# Designing a nanobody against a DUF600 family protein

The target is a DUF600 family protein from Lachnospiraceae, possibly a single domain of it.

Target sequence: MDEILFQSIFDELQEGLPEVWKKIVFYASYTEDSYGMKYYVDLGDGEYRDCYSIGNVTNIQLMRLFMNIDKCIAHVRVNLEKEIRWNVMTMIVDSSGSFRTEFDYSDKNEDFISYEKEWKCFYLK

Starting nanobody: QVQLVESGGGLVQAGGSLRLSCAASGLTFELASMGWFRQAPGKEREFVAAIDYDGRTKYADSVKGRFTISRDNSKNTQYLQMNSLKPEDTAVYYCAAALGIFTRYGSLYQYWGQGTQVTVSS

Here is the predicted structure of the unmutated complex.
Amino acid sequence: MDEILFQSIFDELQEGLPEVWKKIVFYASYTEDSYGMKYYVDLGDGEYRDCYSIGNVTNIQLMRLFMNIDKCIAHVRVNLEKEIRWNVMTMIVDSSGSFRTEFDYSDKNEDFISYEKEWKCFYLK
Amino acid sequence: QVQLVESGGGLVQAGGSLRLSCAASGLTFELASMGWFRQAPGKEREFVAAIDYDGRTKYADSVKGRFTISRDNSKNTQYLQMNSLKPEDTAVYYCAAALGIFTRYGSLYQYWGQGTQVTVSS
């Protein structure tokens, strides 16, 4: 079940990727005060670039991509039992197609800006 | 170039109603999260309401049950229906739009209107 969701997310992300990339880190947050998502791409040089900064797709294309991902995630997430209903999902994919997904269930995510700063420090190394 | 233009503000007696409109241009409106914020003299701008592309809504506790946000994608316009108005609702009301996020946090909104004055007399 989770594999179908993760494959659906990756299928959408591929629409926003340049032809050559090494690693993606995708972020989806669904908290009481906000929801949002973003991805970062290492093109092979060890530097992560914000999806809006790569320039290979328009902001409109990114908005549609995130809308499609939201439709996949929100439906699945709302049906989760409360104890396993995550607040943040991080999906890491390399160019070989290997991926892993990590979840944060903590309600300490009170401020999207502060959380994203810590998340970047942890995941974008 | 994105423009957000508010209208429908004015003077109203307490207990009355107003409907604010925000017309958007230069924006793919159906994909954006839209919001309303307000600022009273001498106070910080505060969140009022937001609506996402799918019609999900959030409201400040102070307006819940009295205000209703809505959107009409065919007209590229969002609305704020304000009922049971109180003197405390007196403020400049701002339309805002955000890409890639649905949030009550004003600092995350990328586009802003110039504001429309709402004055509620006792």

The target's site combines a strand (S34 to K38), the adjoining loop residue D33, and helical surfaces including Y52, N59 to A74, F112 and I113. Numbering is sequential along each chain, not an antibody scheme. All structures and binding outcomes here come from computation, not experiment.

## Candidate 1

Problem: Binder T103, in CDR3, touches and hydrogen-bonds to target S34. What does T103S do?

Solution: The change is expected to hurt. Serine keeps both interactions, so the contacts do not explain the loss.

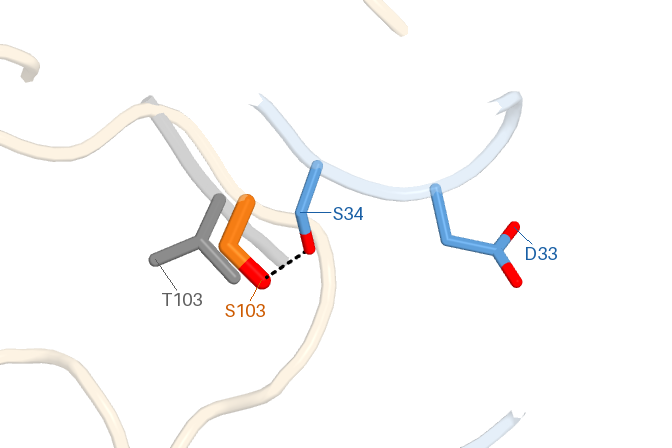
T103S beside target D33 and S34, with the old side chain gray, the new one orange and target residues blue. Here and below, any dashes link polar atoms that lie close in one sampled model; the text follows the consensus of the predictions, so the two can differ.

## Candidate 2

Problem: In CDR3, binder R104 makes a salt bridge and a backbone hydrogen bond with target D33, while binder L108 rests against target F112 and I113. How do R104K and L108M fare together?

Solution: The prediction is about level, and neither is kept. Lysine preserves the charge, methionine the hydrophobic character, and the contacts persist.

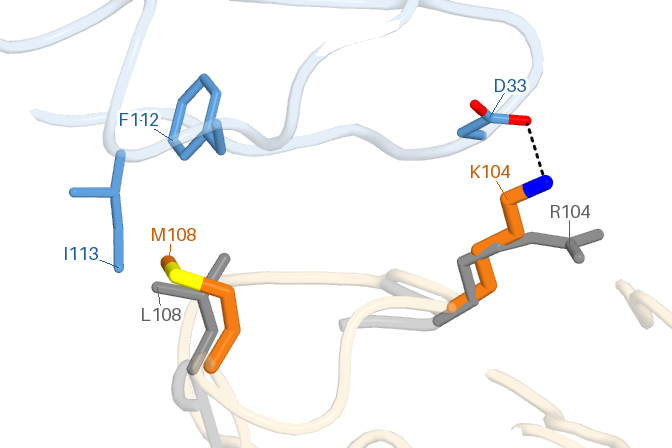
R104K and L108M with target D33, F112 and I113.

## Candidate 3

Problem: Binder Y105, in CDR3, lies against target D33 and hydrogen-bonds to it and to the target E110 backbone. What about Y105R?

Solution: This is a poorer predicted binder. Arginine forms a salt bridge with target D33, touches E110 and bonds to the N109 backbone instead. Charge pairing apparently cannot replace the ring's fit.

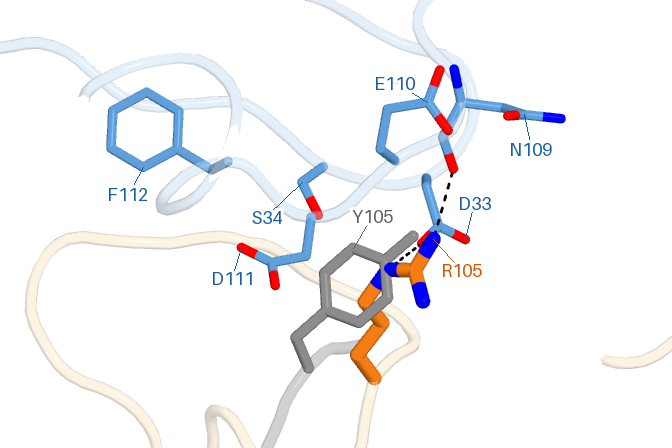
Y105R near target D33, N109 and E110.

## Candidate 4

Problem: Binder R104 pairs with target D33 through both charge and backbone. What follows from R104F?

Solution: It comes out ahead in the prediction and becomes the best design so far. Phenylalanine gives up D33 and only grazes target E110. Binder F102 gains contact with target D33 and S34, and binder L99 with target N59, although other contacts go, including binder E30's salt bridge to target R64. The benefit may come from the loop resettling.

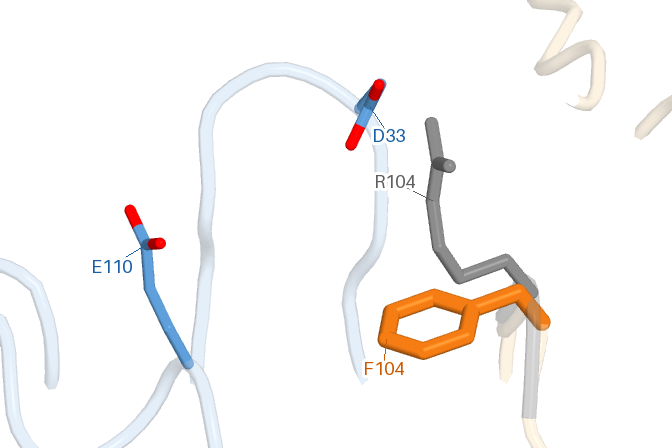
R104F with target D33 and E110.

## Candidate 5

Problem: Binder L99, in CDR3, touches target Y52, N59 and M63. How does L99G compare?

Solution: The calculation favors it, and it is carried forward. Glycine's backbone hydrogen-bonds to target Y52, as does binder Q110, while binder L27 reaches target M63 and binder L108 meets target F112. Removing the side chain probably lets its neighbors approach the target.

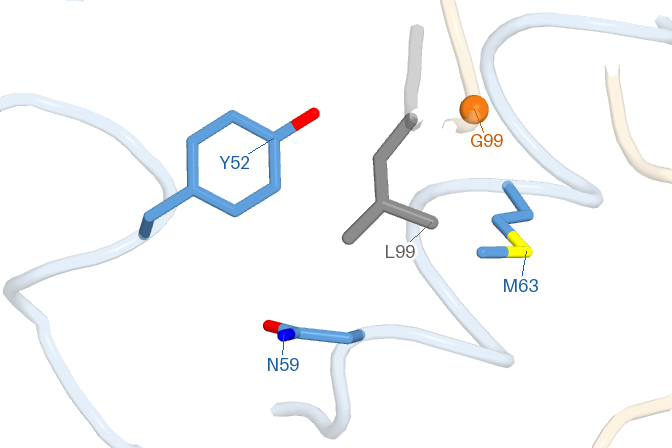
L99G with target Y52, N59 and M63.

## Candidate 6

Problem: Binder D52, in CDR2, hydrogen-bonds to target Y35 but sits near the like-charged target D70. Binder F102, in CDR3, touches target D33 and Y35 and pairs with the Y35 backbone. What do D52F and F102K do together?

Solution: The pair is strongly disfavored by the calculation. The pose shifts, binder F52 only brushes target D33 and S34, and binder Y53 leaves target D70 and K71 for Y35. Binder K102 keeps the Y35 contacts. Losing aspartate's hydrogen bond may matter, but neither change is isolated.

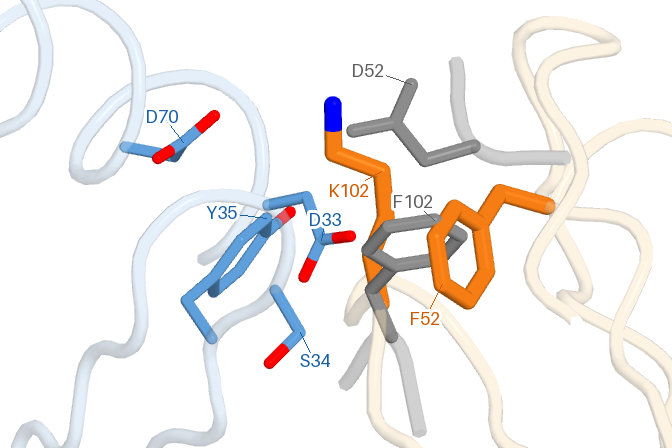
D52F and F102K with target D33, S34, Y35 and D70.

## Candidate 7

Problem: Binder Y111, in CDR3, hydrogen-bonds to target N59 and leans on target M63. What is expected of Y111N?

Solution: It is less likely to bind, by the model. Asparagine finds no lasting contact and is probably too short to reach the helix. Binder L27 also loses target M63, and binder Q110 its bond to target Y52.

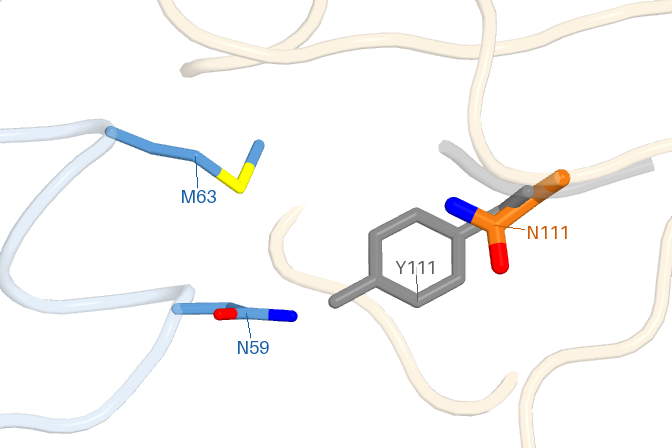
Y111N with target N59 and M63.

## Candidate 8

Problem: Binder D52 bonds to target Y35, close to the acidic target D70. How does D52R fare?

Solution: It falls far behind in the prediction, and the nanobody cannot be placed reliably. Despite a charge that complements D70, arginine may be too long here, consistent with the setback when bulky phenylalanine was among the changes.

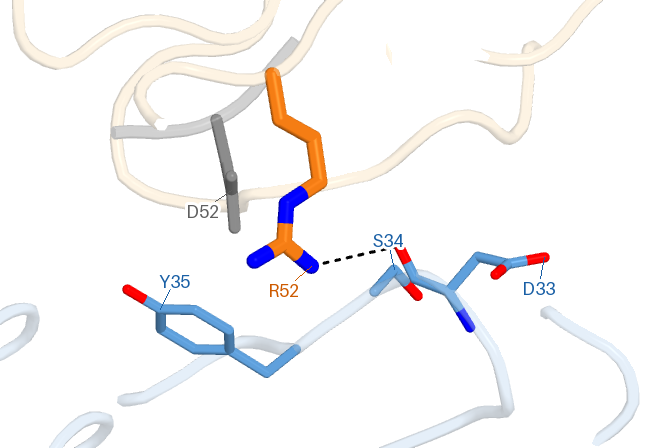
D52R with target D33, S34 and Y35.

## Candidate 9

Problem: Binder G99 hydrogen-bonds through its backbone to target Y52. What does G99F do?

Solution: The change is expected to hurt. The ring touches target M63, but the backbone bond disappears, binder L27 loses M63, and binder Q110 loses target Y52. As with leucine, bulk seems to keep neighbors away.

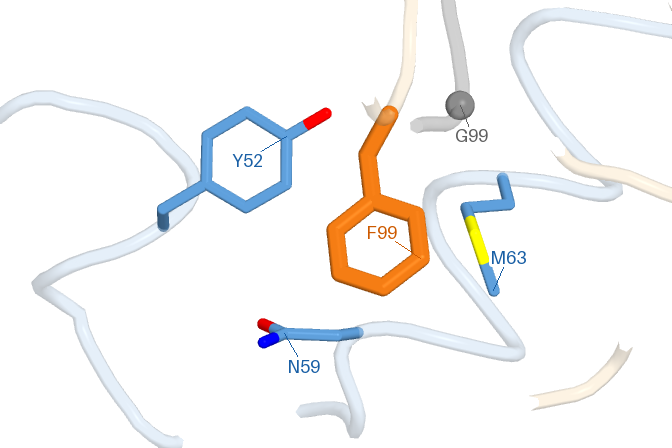
G99F with target Y52, N59 and M63.

## Candidate 10

Problem: Binder F102 lies against target D33 and Y35, pairing with the Y35 backbone. What about F102D?

Solution: This is a much poorer predicted binder, with no dependable binding arrangement. Aspartate removes a hydrophobic surface and would put negative charge near target D33, both plausible causes.

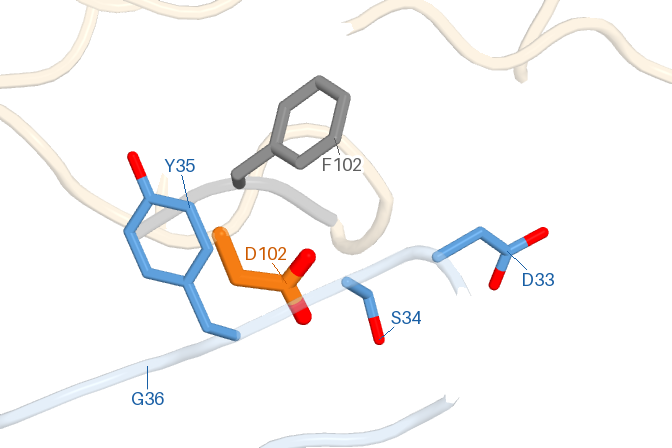
F102D laid onto the earlier design's pose, with target D33, S34, Y35 and G36.

## Candidate 11

Problem: Binder T28, in CDR1, skims target I60 and R64, while binder F102 sits against target D33 and Y35. How do T28M and F102Y fare?

Solution: The calculation strongly disfavors them and settles on no trustworthy pose. The added hydroxyl or the longer methionine might not fit, but their effects cannot be separated.

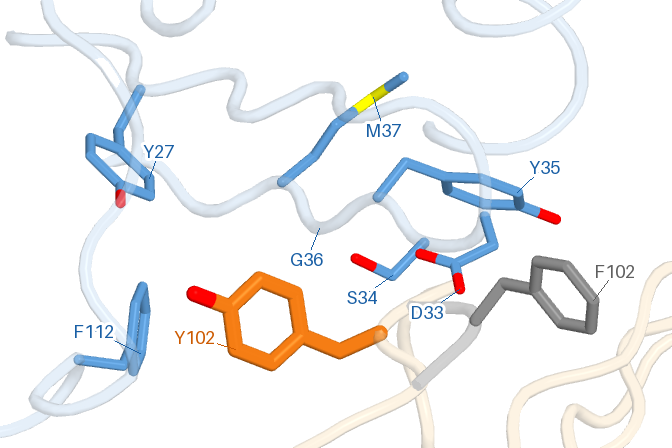
F102Y with target Y27, D33 to M37, and F112.

## Candidate 12

Problem: In CDR3, binder I101 touches target G36, and binder F102 touches target D33 and Y35. What follows from I101F with F102L?

Solution: The pair is more likely to bind, by the model, and both changes enter the best design so far. Binder F101 still covers target G36. Binder L102 loses D33 but keeps the packing and backbone bond with target Y35, which binder R56 now also touches. Hydrophobic residues seem to suit this strand, though neither change earns the credit alone.

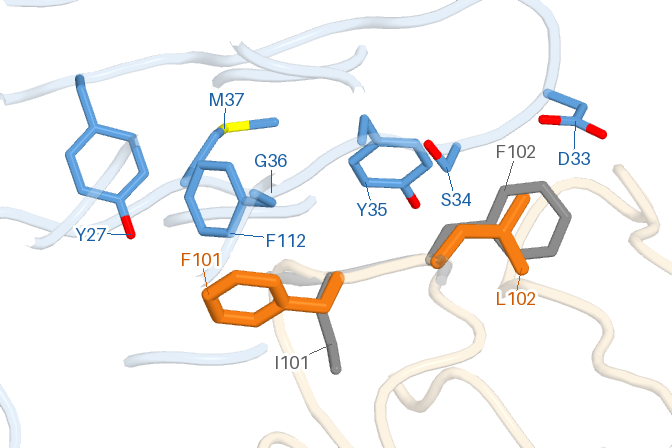
I101F and F102L with target Y27, D33 to M37, and F112.

## Candidate 13

Problem: The backbones of binder G99 and G100 hydrogen-bond to target Y52 and the target M37 backbone, respectively. What do G99F and G100D do?

Solution: They are expected to hurt greatly, and the predicted placement becomes unreliable. G99F was already disfavored alone in an earlier design. Aspartate may add crowding or strain where the loop meets the strand.

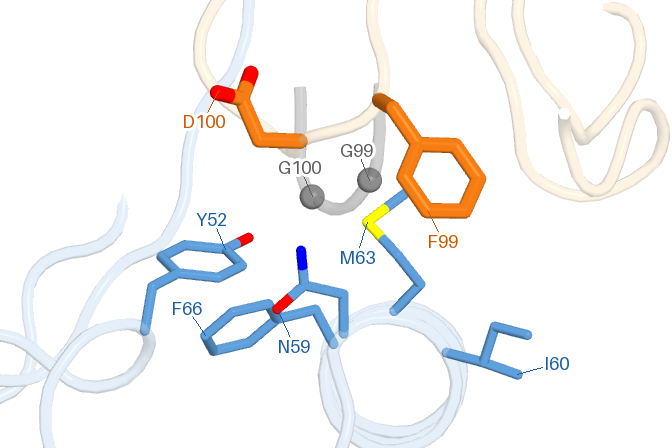
G99F and G100D with target Y52, N59, I60, M63 and F66.

## Candidate 14

Problem: Binder L102 touches target Y35 and pairs with its backbone, while binder F104 has no consistent partner. How do L102F and F104G compare?

Solution: This is a better predicted binder, and both changes are kept. Binder F102 spans target D33, S34 and Y35, while G104 stays free of lasting contact. Binder F101 gains target K38 and F112, and binder Y105 switches its hydrogen bond from the target F112 backbone to that of E110. The wider ring, a more flexible loop, or both could be responsible.

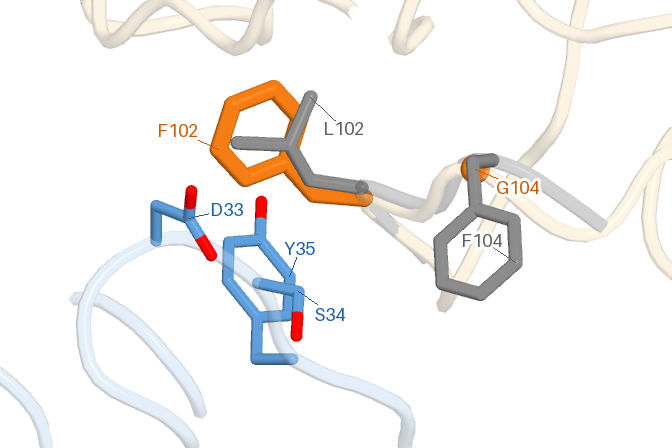
L102F and F104G with target D33, S34 and Y35.

## Candidate 15

Problem: Binder G99 meets target Y52 through a backbone hydrogen bond. What does G99M do?

Solution: It comes out far behind in the prediction. Methionine keeps that bond and touches target M63, yet binder L27 loses M63, binder Q110 loses target Y52, and binder Y105 loses the target E110 backbone. Even a flexible side chain appears to displace its neighbors.

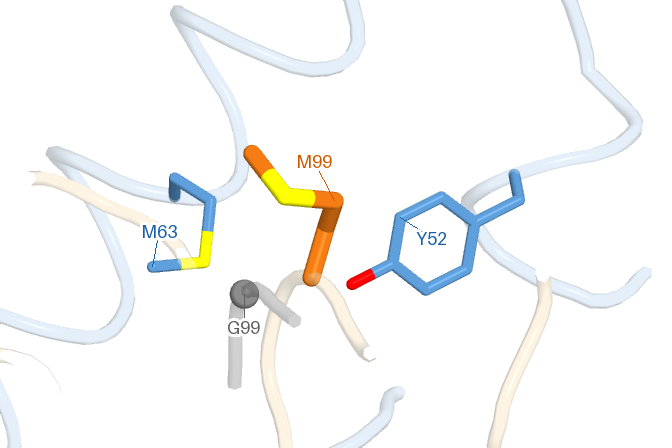
G99M with target Y52 and M63.

## What the target wants

The best design overall is candidate 14, which differs from the start by L99G, I101F and R104G. It is a far better predicted binder, with a confidently modelled interface.

Final nanobody: QVQLVESGGGLVQAGGSLRLSCAASGLTFELASMGWFRQAPGKEREFVAAIDYDGRTKYADSVKGRFTISRDNSKNTQYLQMNSLKPEDTAVYYCAAAGGFFTGYGSLYQYWGQGTQVTVSS

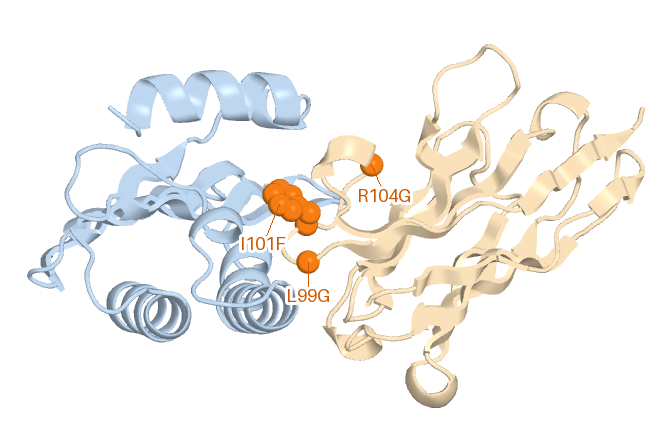
The final complex, with the target pale blue, the binder pale orange and side chains that differ from the start as orange spheres.

The predictions favor a CDR3 that lies along the target strand, with binder G100 and F102 pairing with the backbones of target M37 and Y35. Hydrophobic side chains suit binder positions 101 and 102, where phenylalanines cover target D33 to G36, K38 and F112. Glycine is preferred at binder 99, apparently leaving room around target Y52 and M63. Binder 104 needs no salt bridge.

On the target helices, the favored design sets binder L27, L31 and Y111 against M63, and binder Y105 and L108 against F112 and I113. Binder Q110 and Y111 hydrogen-bond to target Y52 and N59. In CDR2, the small acidic D52 bonds to target Y35, Y53 and R56 engage target D70, and K58 pairs with target D33.

The predictions discourage bulk at binder 99, arginine at 52 or 105, aspartate at 102, serine at 103 and asparagine at 111. Complementary charge alone is a poor guide to what the calculation favors here.